# Shaping a minibinder against a TRAM domain-containing protein

The target is a TRAM domain-containing protein from a Desulfurococcaceae archaeon.

Target sequence: MTKYRNYSDPYSVNVQRFSIYYDKNAKSKTPQVGDELTVKIVEVDEEGRGVGYYNDFKVVIPRAVLGEKVRVVVKKVEGRALHASVIERFGVSRK

Starting binder: SSLEEIIIAIARRINRSVVRTIRRLRRRNKGLGKKGKERAKRRDKAIIKAANRIVLRLIDLLN

Computed backbone of the complex, before any changes:
Amino acid sequence: MTKYRNYSDPYSVNVQRFSIYYDKNAKSKTPQVGDELTVKIVEVDEEGRGVGYYNDFKVVIPRAVLGEKVRVVVKKVEGRALHASVIERFGVSRK
Amino acid sequence: SSLEEIIIAIARRINRSVVRTIRRLRRRNKGLGKKGKERAKRRDKAIIKAANRIVLRLIDLLN
Repeated sequence: MTKYRNYSDPYSVNVQRFSIYYDKNAKSKTPQVGDELTVKIVEVDEEGRGVGYYNDFKVVIPRAVLGEKVRVVVKKVEGRALHASVIERFGVSRK
Repeated sequence: SSLEEIIIAIARRINRSVVRTIRRLRRRNKGLGKKGKERAKRRDKAIIKAANRIVLRLIDLLN
């Protein structure tokens, strides 16, 4: 009888495809190296680097100006700190 | 606006000048003990704070 399909393959194309997409989507909330963020510079540290915040992450951005809004690319992730470089500048404003 | 662009340019120059100044001062940190390095860190924070005040006053001209 050919009614029964083989259940020994739990990794059907649909399951594997969903698993791949789910894993990628699950990481979209946590910035990864290469991700682009838009950040407002609200501080400058003792090394002259701009500092902004993205969710619960501190973003450290060299060559960024206090009060500036910038698009950055994440270069390094260290726990809750991100190091990023400017790829686009949008302007300045006070808070 | 052209005023915004000028203010951004000035702020950028201030930041570079402050970084250069701090780097120059830190070269004199070699040979300092722990207390000397802490005093130098407080000095550098004060320089940044003063520069930040100037930049924020410039940005106020846009508002």

All structures and binding effects here are predicted by computer, not measured in a laboratory.

## Helix 1 and the loop around target V65

Problem: Binder N15, in helix 1, hydrogen-bonds to the backbone of target G48. Does N to Q at position 15 give better predicted affinity than the starting design has?

Solution: Yes, far better, and this mutant becomes the reference for further swaps. Q15 rests against target V44 and V65 and hydrogen-bonds to the A64 and L66 backbones. Binder I22, I48 and N52 also gain contacts. The longer amide probably reaches backbone groups that asparagine cannot.

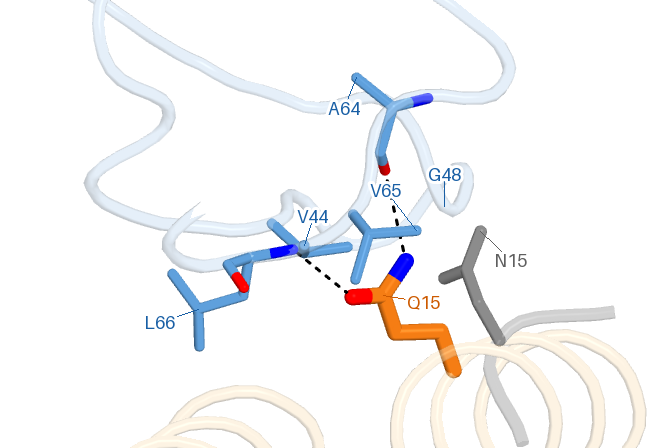
N to Q at position 15, with the old side chain gray, the new one orange and target V44, G48, A64, V65 and L66 blue. Each close-up shows one of several predicted models, with close polar atoms joined by dashes; the discussion ignores those that don't recur across predictions.

Problem: Binder R12 lies against target V65, near the like charge of target R89. Would you expect R to Q at position 12 to destabilise the complex?

Solution: Yes, the complex is likely much less stable. Q12 keeps V65, but binder I22, I48 and N52 lose contacts. Despite nearby R89, arginine's positive charge may suit a site rich in acidic residues.

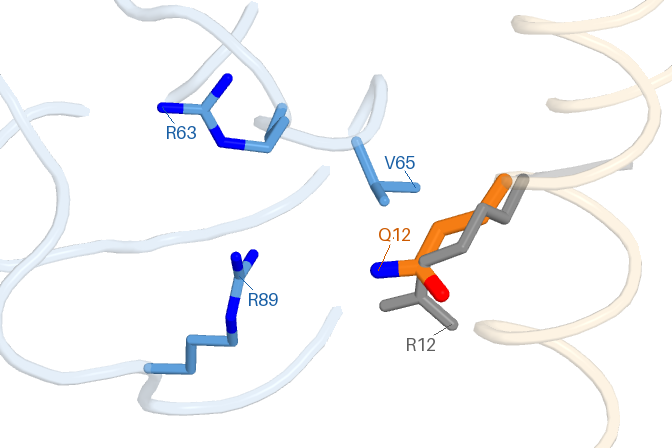
R to Q at position 12, with target R63, V65 and R89.

## Both helices along target V65 and L66

Problem: In helix 2, binder K45 grazes target E46, and binder L56 sits on target L66. Would K to E at position 45 with L to Q at position 56 improve our hit?

Solution: No, a setback is predicted. E45 puts a negative charge beside E46, Q56 hardly reaches L66, and binder D60 loses its salt bridge to target R94. Either repulsion or lost hydrophobic contact could be responsible.

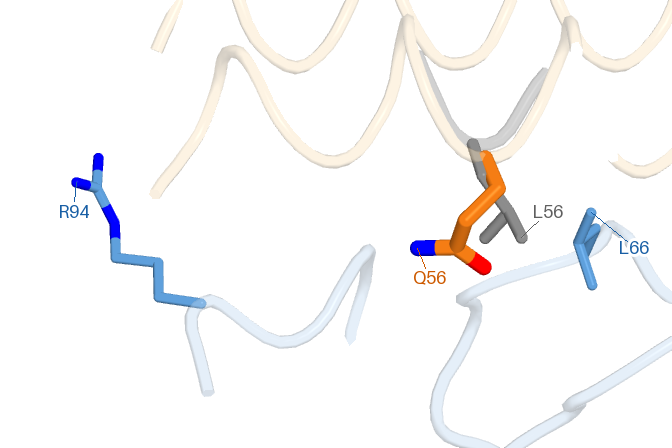
L to Q at position 56, with target L66 and R94.

Problem: Binder I48 covers target V44, D45 and E46, while binder I59 meets target S93 and R94. What verdict describes the predicted binding effect of I to V at position 48 with I to K at position 59?

Solution: Decline, and a large one. V48 keeps the same partners, but K59 only brushes target G67, and the binder shifts. Losing the hydrophobic side chain at 59 is a plausible cause, though neither swap is tested alone.

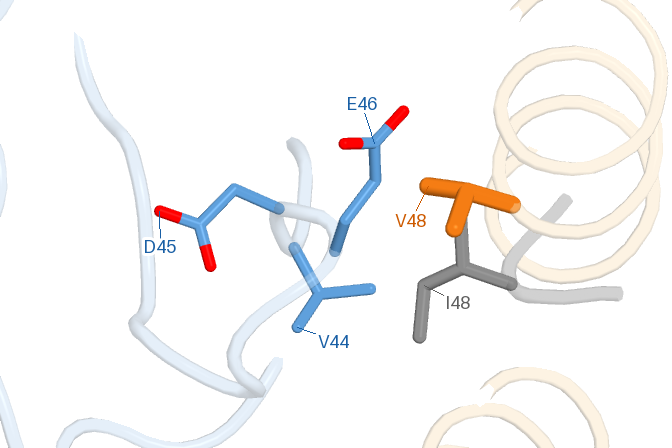
I to V at position 48, with target V44, D45 and E46.

Problem: Binder R12 contacts target V65, and binder L62 skims target V92. Does R to E at position 12 with L to V at position 62 give better affinity than the reference has?

Solution: No, predicted affinity is far poorer. Both contacts persist, yet binder I22, I48 and N52 again lose interactions. The resemblance to the Q12 mutant suggests that losing arginine is the main cost.

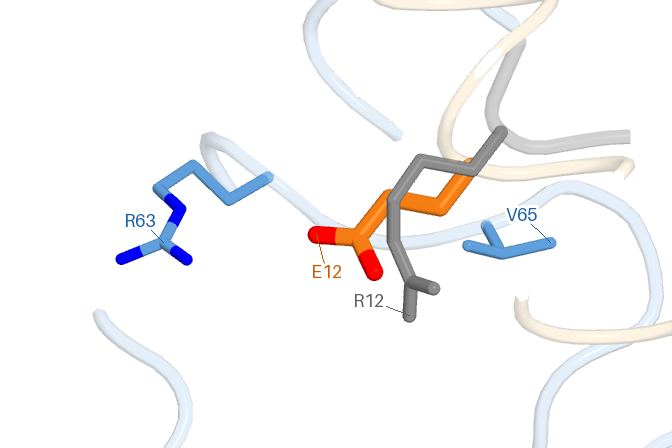
R to E at position 12, with target R63 and V65.

Problem: Binder I8, in helix 1, leans on target V92. Would you expect I to F at position 8 to destabilise the complex?

Solution: No, stability likely stays about the same, and I8 is kept. The ring adds target V65 and E68, but binder E4 loses its hold on V92, so gains and losses may cancel.

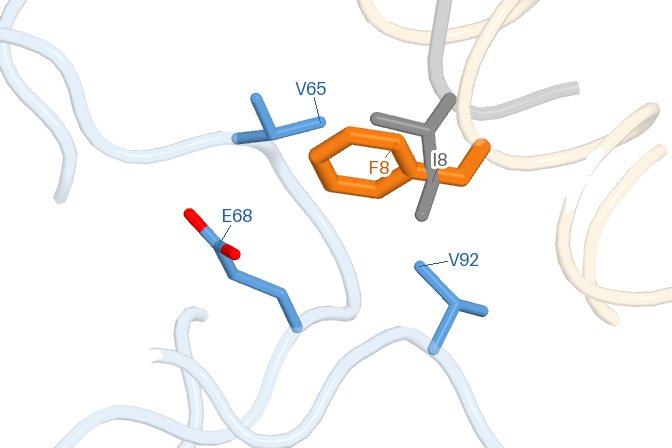
I to F at position 8, with target V65, E68 and V92.

Problem: Binder L56 rests on target L66. Would L to F at position 56 improve our hit?

Solution: No, the prediction is a major setback. The mutant cannot be placed reliably on the target, so its contacts are unknown. The ring may be too bulky for a spot that fits leucine.

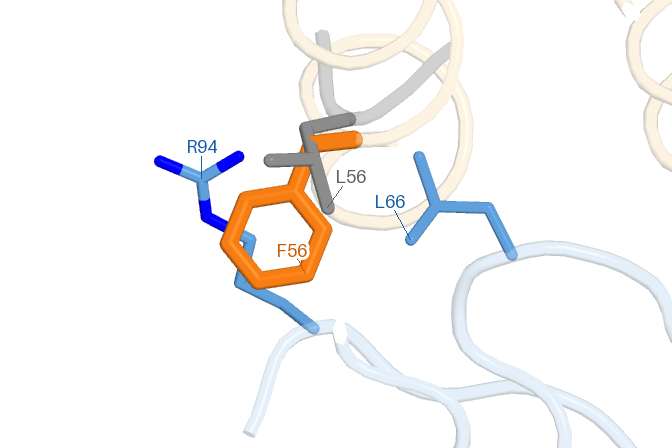
L to F at position 56, overlaid on the reference's pose, with target L66 and R94.

## The target's acidic patch and tail

Problem: Binder I48 lies across target V44, D45 and E46. What is the predicted binding consequence of I to S at position 48?

Solution: Improvement. This mutant becomes the reference. S48 hydrogen-bonds to the V44 backbone and still touches E46, which binder K45 now contacts more closely. A small hydroxyl probably suits this polar strand edge better than a hydrocarbon does.

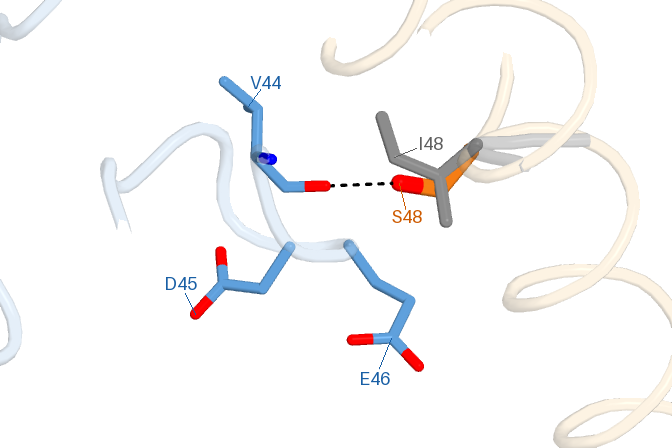
I to S at position 48, with target V44, D45 and E46.

Problem: N63, at the binder's C-terminus, lightly touches target R94. Does N to Y at position 63 give better affinity than the reference has?

Solution: No, predicted affinity is poorer. Y63 hydrogen-bonds to the backbone of target V92 and lies against S93 and R94. These added contacts do not explain the decline.

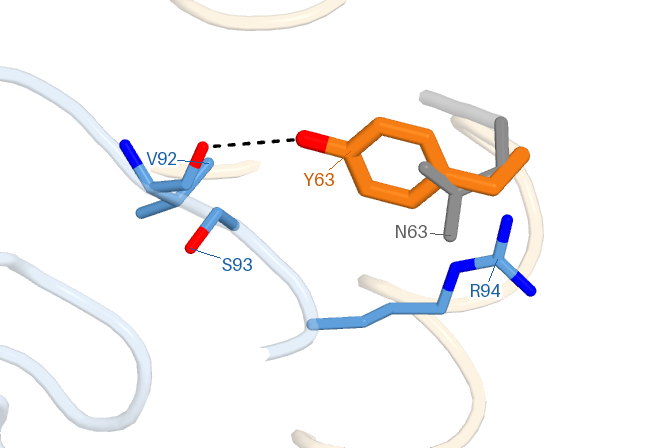
N to Y at position 63, with target V92, S93 and R94.

Problem: Binder E4, early in helix 1, touches target V92 and hydrogen-bonds to its backbone. Would you expect E to S at position 4 to destabilise the complex?

Solution: Yes, it is likely destabilised. S4 loses the hydrogen bond and scarcely meets V92, probably because serine is too short.

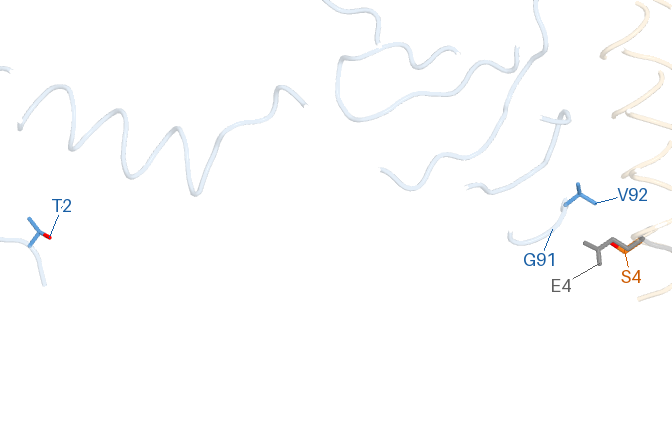
E to S at position 4, with target T2, G91 and V92.

Problem: In helix 2, binder D44 contacts target E46, while binder N52 touches target L66 and hydrogen-bonds to the V44 backbone. Would D to Y at position 44 with N to Q at position 52 improve our hit?

Solution: No, it is a predicted setback. Q52 keeps its partners and adds target E43, but Y44 only grazes E46. Binder K45 and S48 also lose E46, which may outweigh its new salt bridge with binder R26. Neither swap can be singled out.

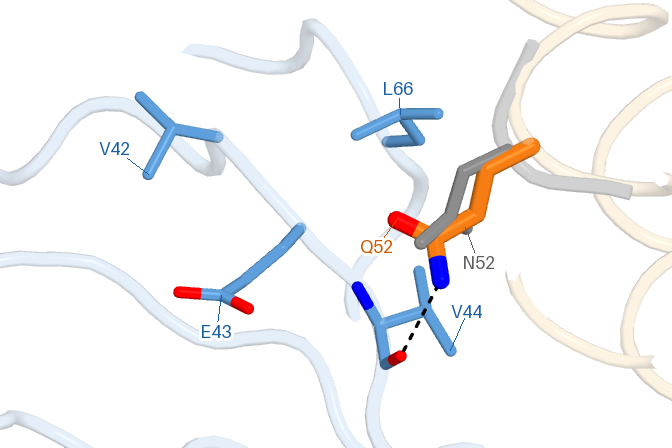
N to Q at position 52, with target V42, E43, V44 and L66.

Problem: Binder K41, in helix 2, has no consistent target contact. Which word sums up the predicted binding effect of K to Y at position 41?

Solution: None, so K41 stays. Y41 just brushes target E46, and binder S48 gains a hydrogen bond to the target's D45 backbone. The position seems too peripheral to matter much.

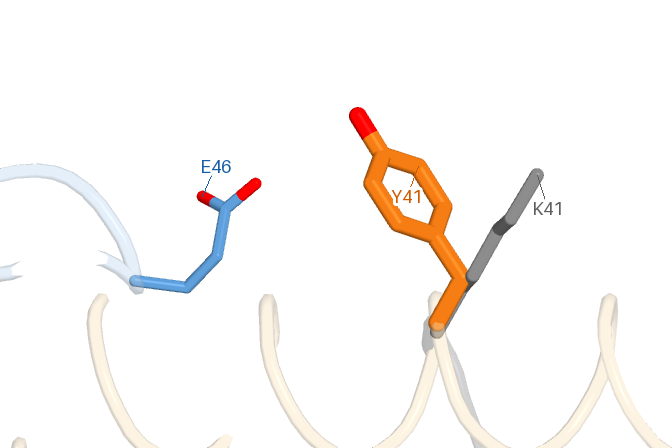
K to Y at position 41, with target E46.

Problem: Binder I22, in helix 1, presses against target E46. Does I to Q at position 22 give better affinity than the reference has?

Solution: No, computed affinity is far poorer, and no reliable bound arrangement emerges. Isoleucine may provide a nonpolar rest for the carbon chain of E46, or help hold the binder's helices together.

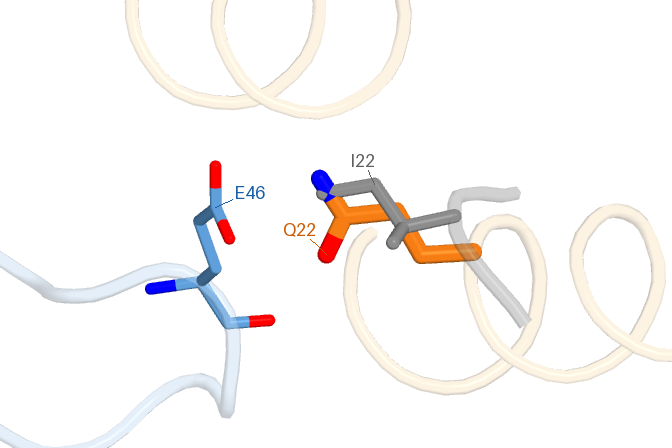
I to Q at position 22, with target E46.

Problem: Binder E4 hydrogen-bonds to the target's V92 backbone, while binder V18, also in helix 1, makes no lasting target contact. Would you expect E to M at position 4 with V to T at position 18 to destabilise the complex?

Solution: No, the complex is likely stabilised, and both swaps enter the reference. M4 trades V92 for contact with target G91, while T18 stays off the interface. Methionine's long nonpolar chain may fit well here, but an indirect contribution from T18 cannot be excluded.

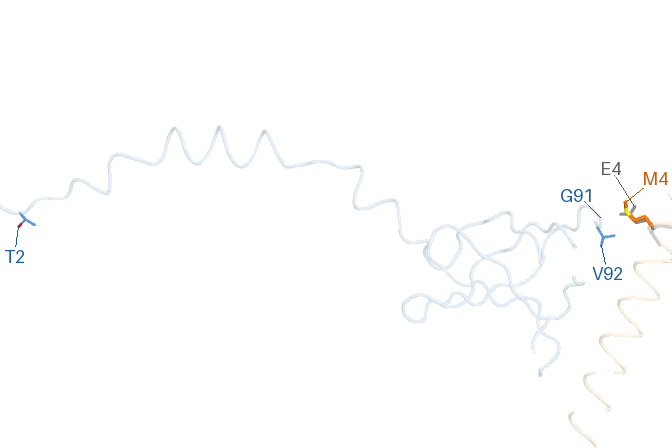
E to M at position 4, with target T2, G91 and V92.

Problem: Binder I59 lies along target S93 and R94. Would I to V at position 59 improve our hit?

Solution: No, it is predicted to be a lateral change, and I59 stays. V59 keeps S93 but loses R94, suggesting that a smaller hydrophobic side chain suffices.

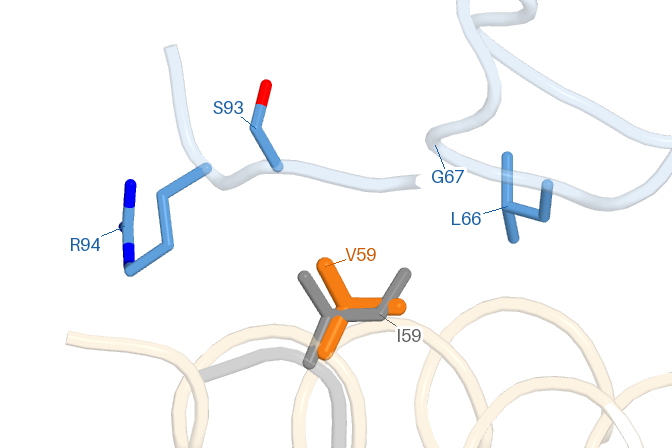
I to V at position 59, with target L66, G67, S93 and R94.

Problem: Binder N52 bridges target V44 and L66, and binder N63 grazes target R94. What verdict captures the predicted binding effect of N to H at both positions 52 and 63?

Solution: Decline, by a wide margin. H52 keeps the V44 hydrogen bond and adds target E43, H63 leaves the interface, and binder S48 loses target E46. As with Q52, a larger residue may displace S48, although both mutants carry a second swap.

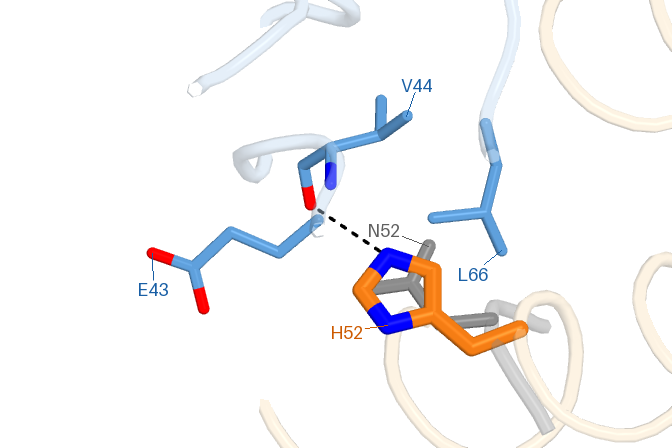
N to H at position 52, with target E43, V44 and L66.

## The whole interface

The best design combines E to M at position 4, N to Q at position 15, V to T at position 18 and I to S at position 48. Its interface is confidently modelled, and its predicted binding is far better than the starting design's.

Final binder: SSLMEIIIAIARRIQRSTVRTIRRLRRRNKGLGKKGKERAKRRDKAISKAANRIVLRLIDLLN

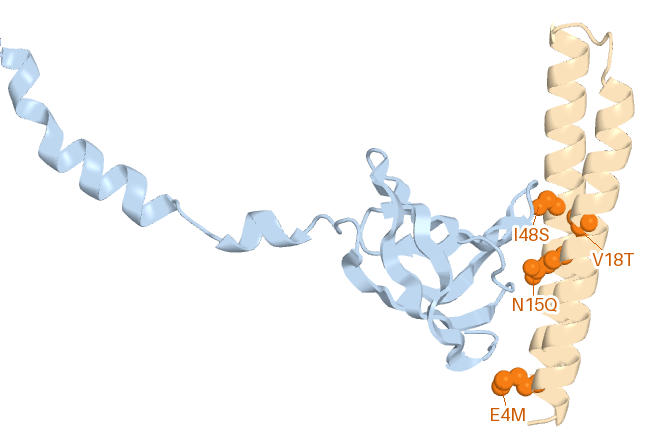
The final complex, with the target pale blue, the binder pale orange and the changed side chains as orange spheres.

The predictions favor polar binder side chains sized to reach the target's backbone: Q15 for A64 and L66, and S48 and probably N52 for V44. They also favor binder R12 beside target V65. Around these, they prefer aliphatic binder residues: I22 on target E46, L56 on target L66, and isoleucine or valine at 59 along the target's tail. Position 4 appears to need a long side chain, such as methionine.

They disfavor glutamine or glutamate at 12, glutamine at 22, phenylalanine at 56, serine at 4 and tyrosine at 63. Paired swaps also caution against an acid at 45, bulk at 52, glutamine at 56 and lysine at 59. Extra contacts alone do not ensure better predicted binding.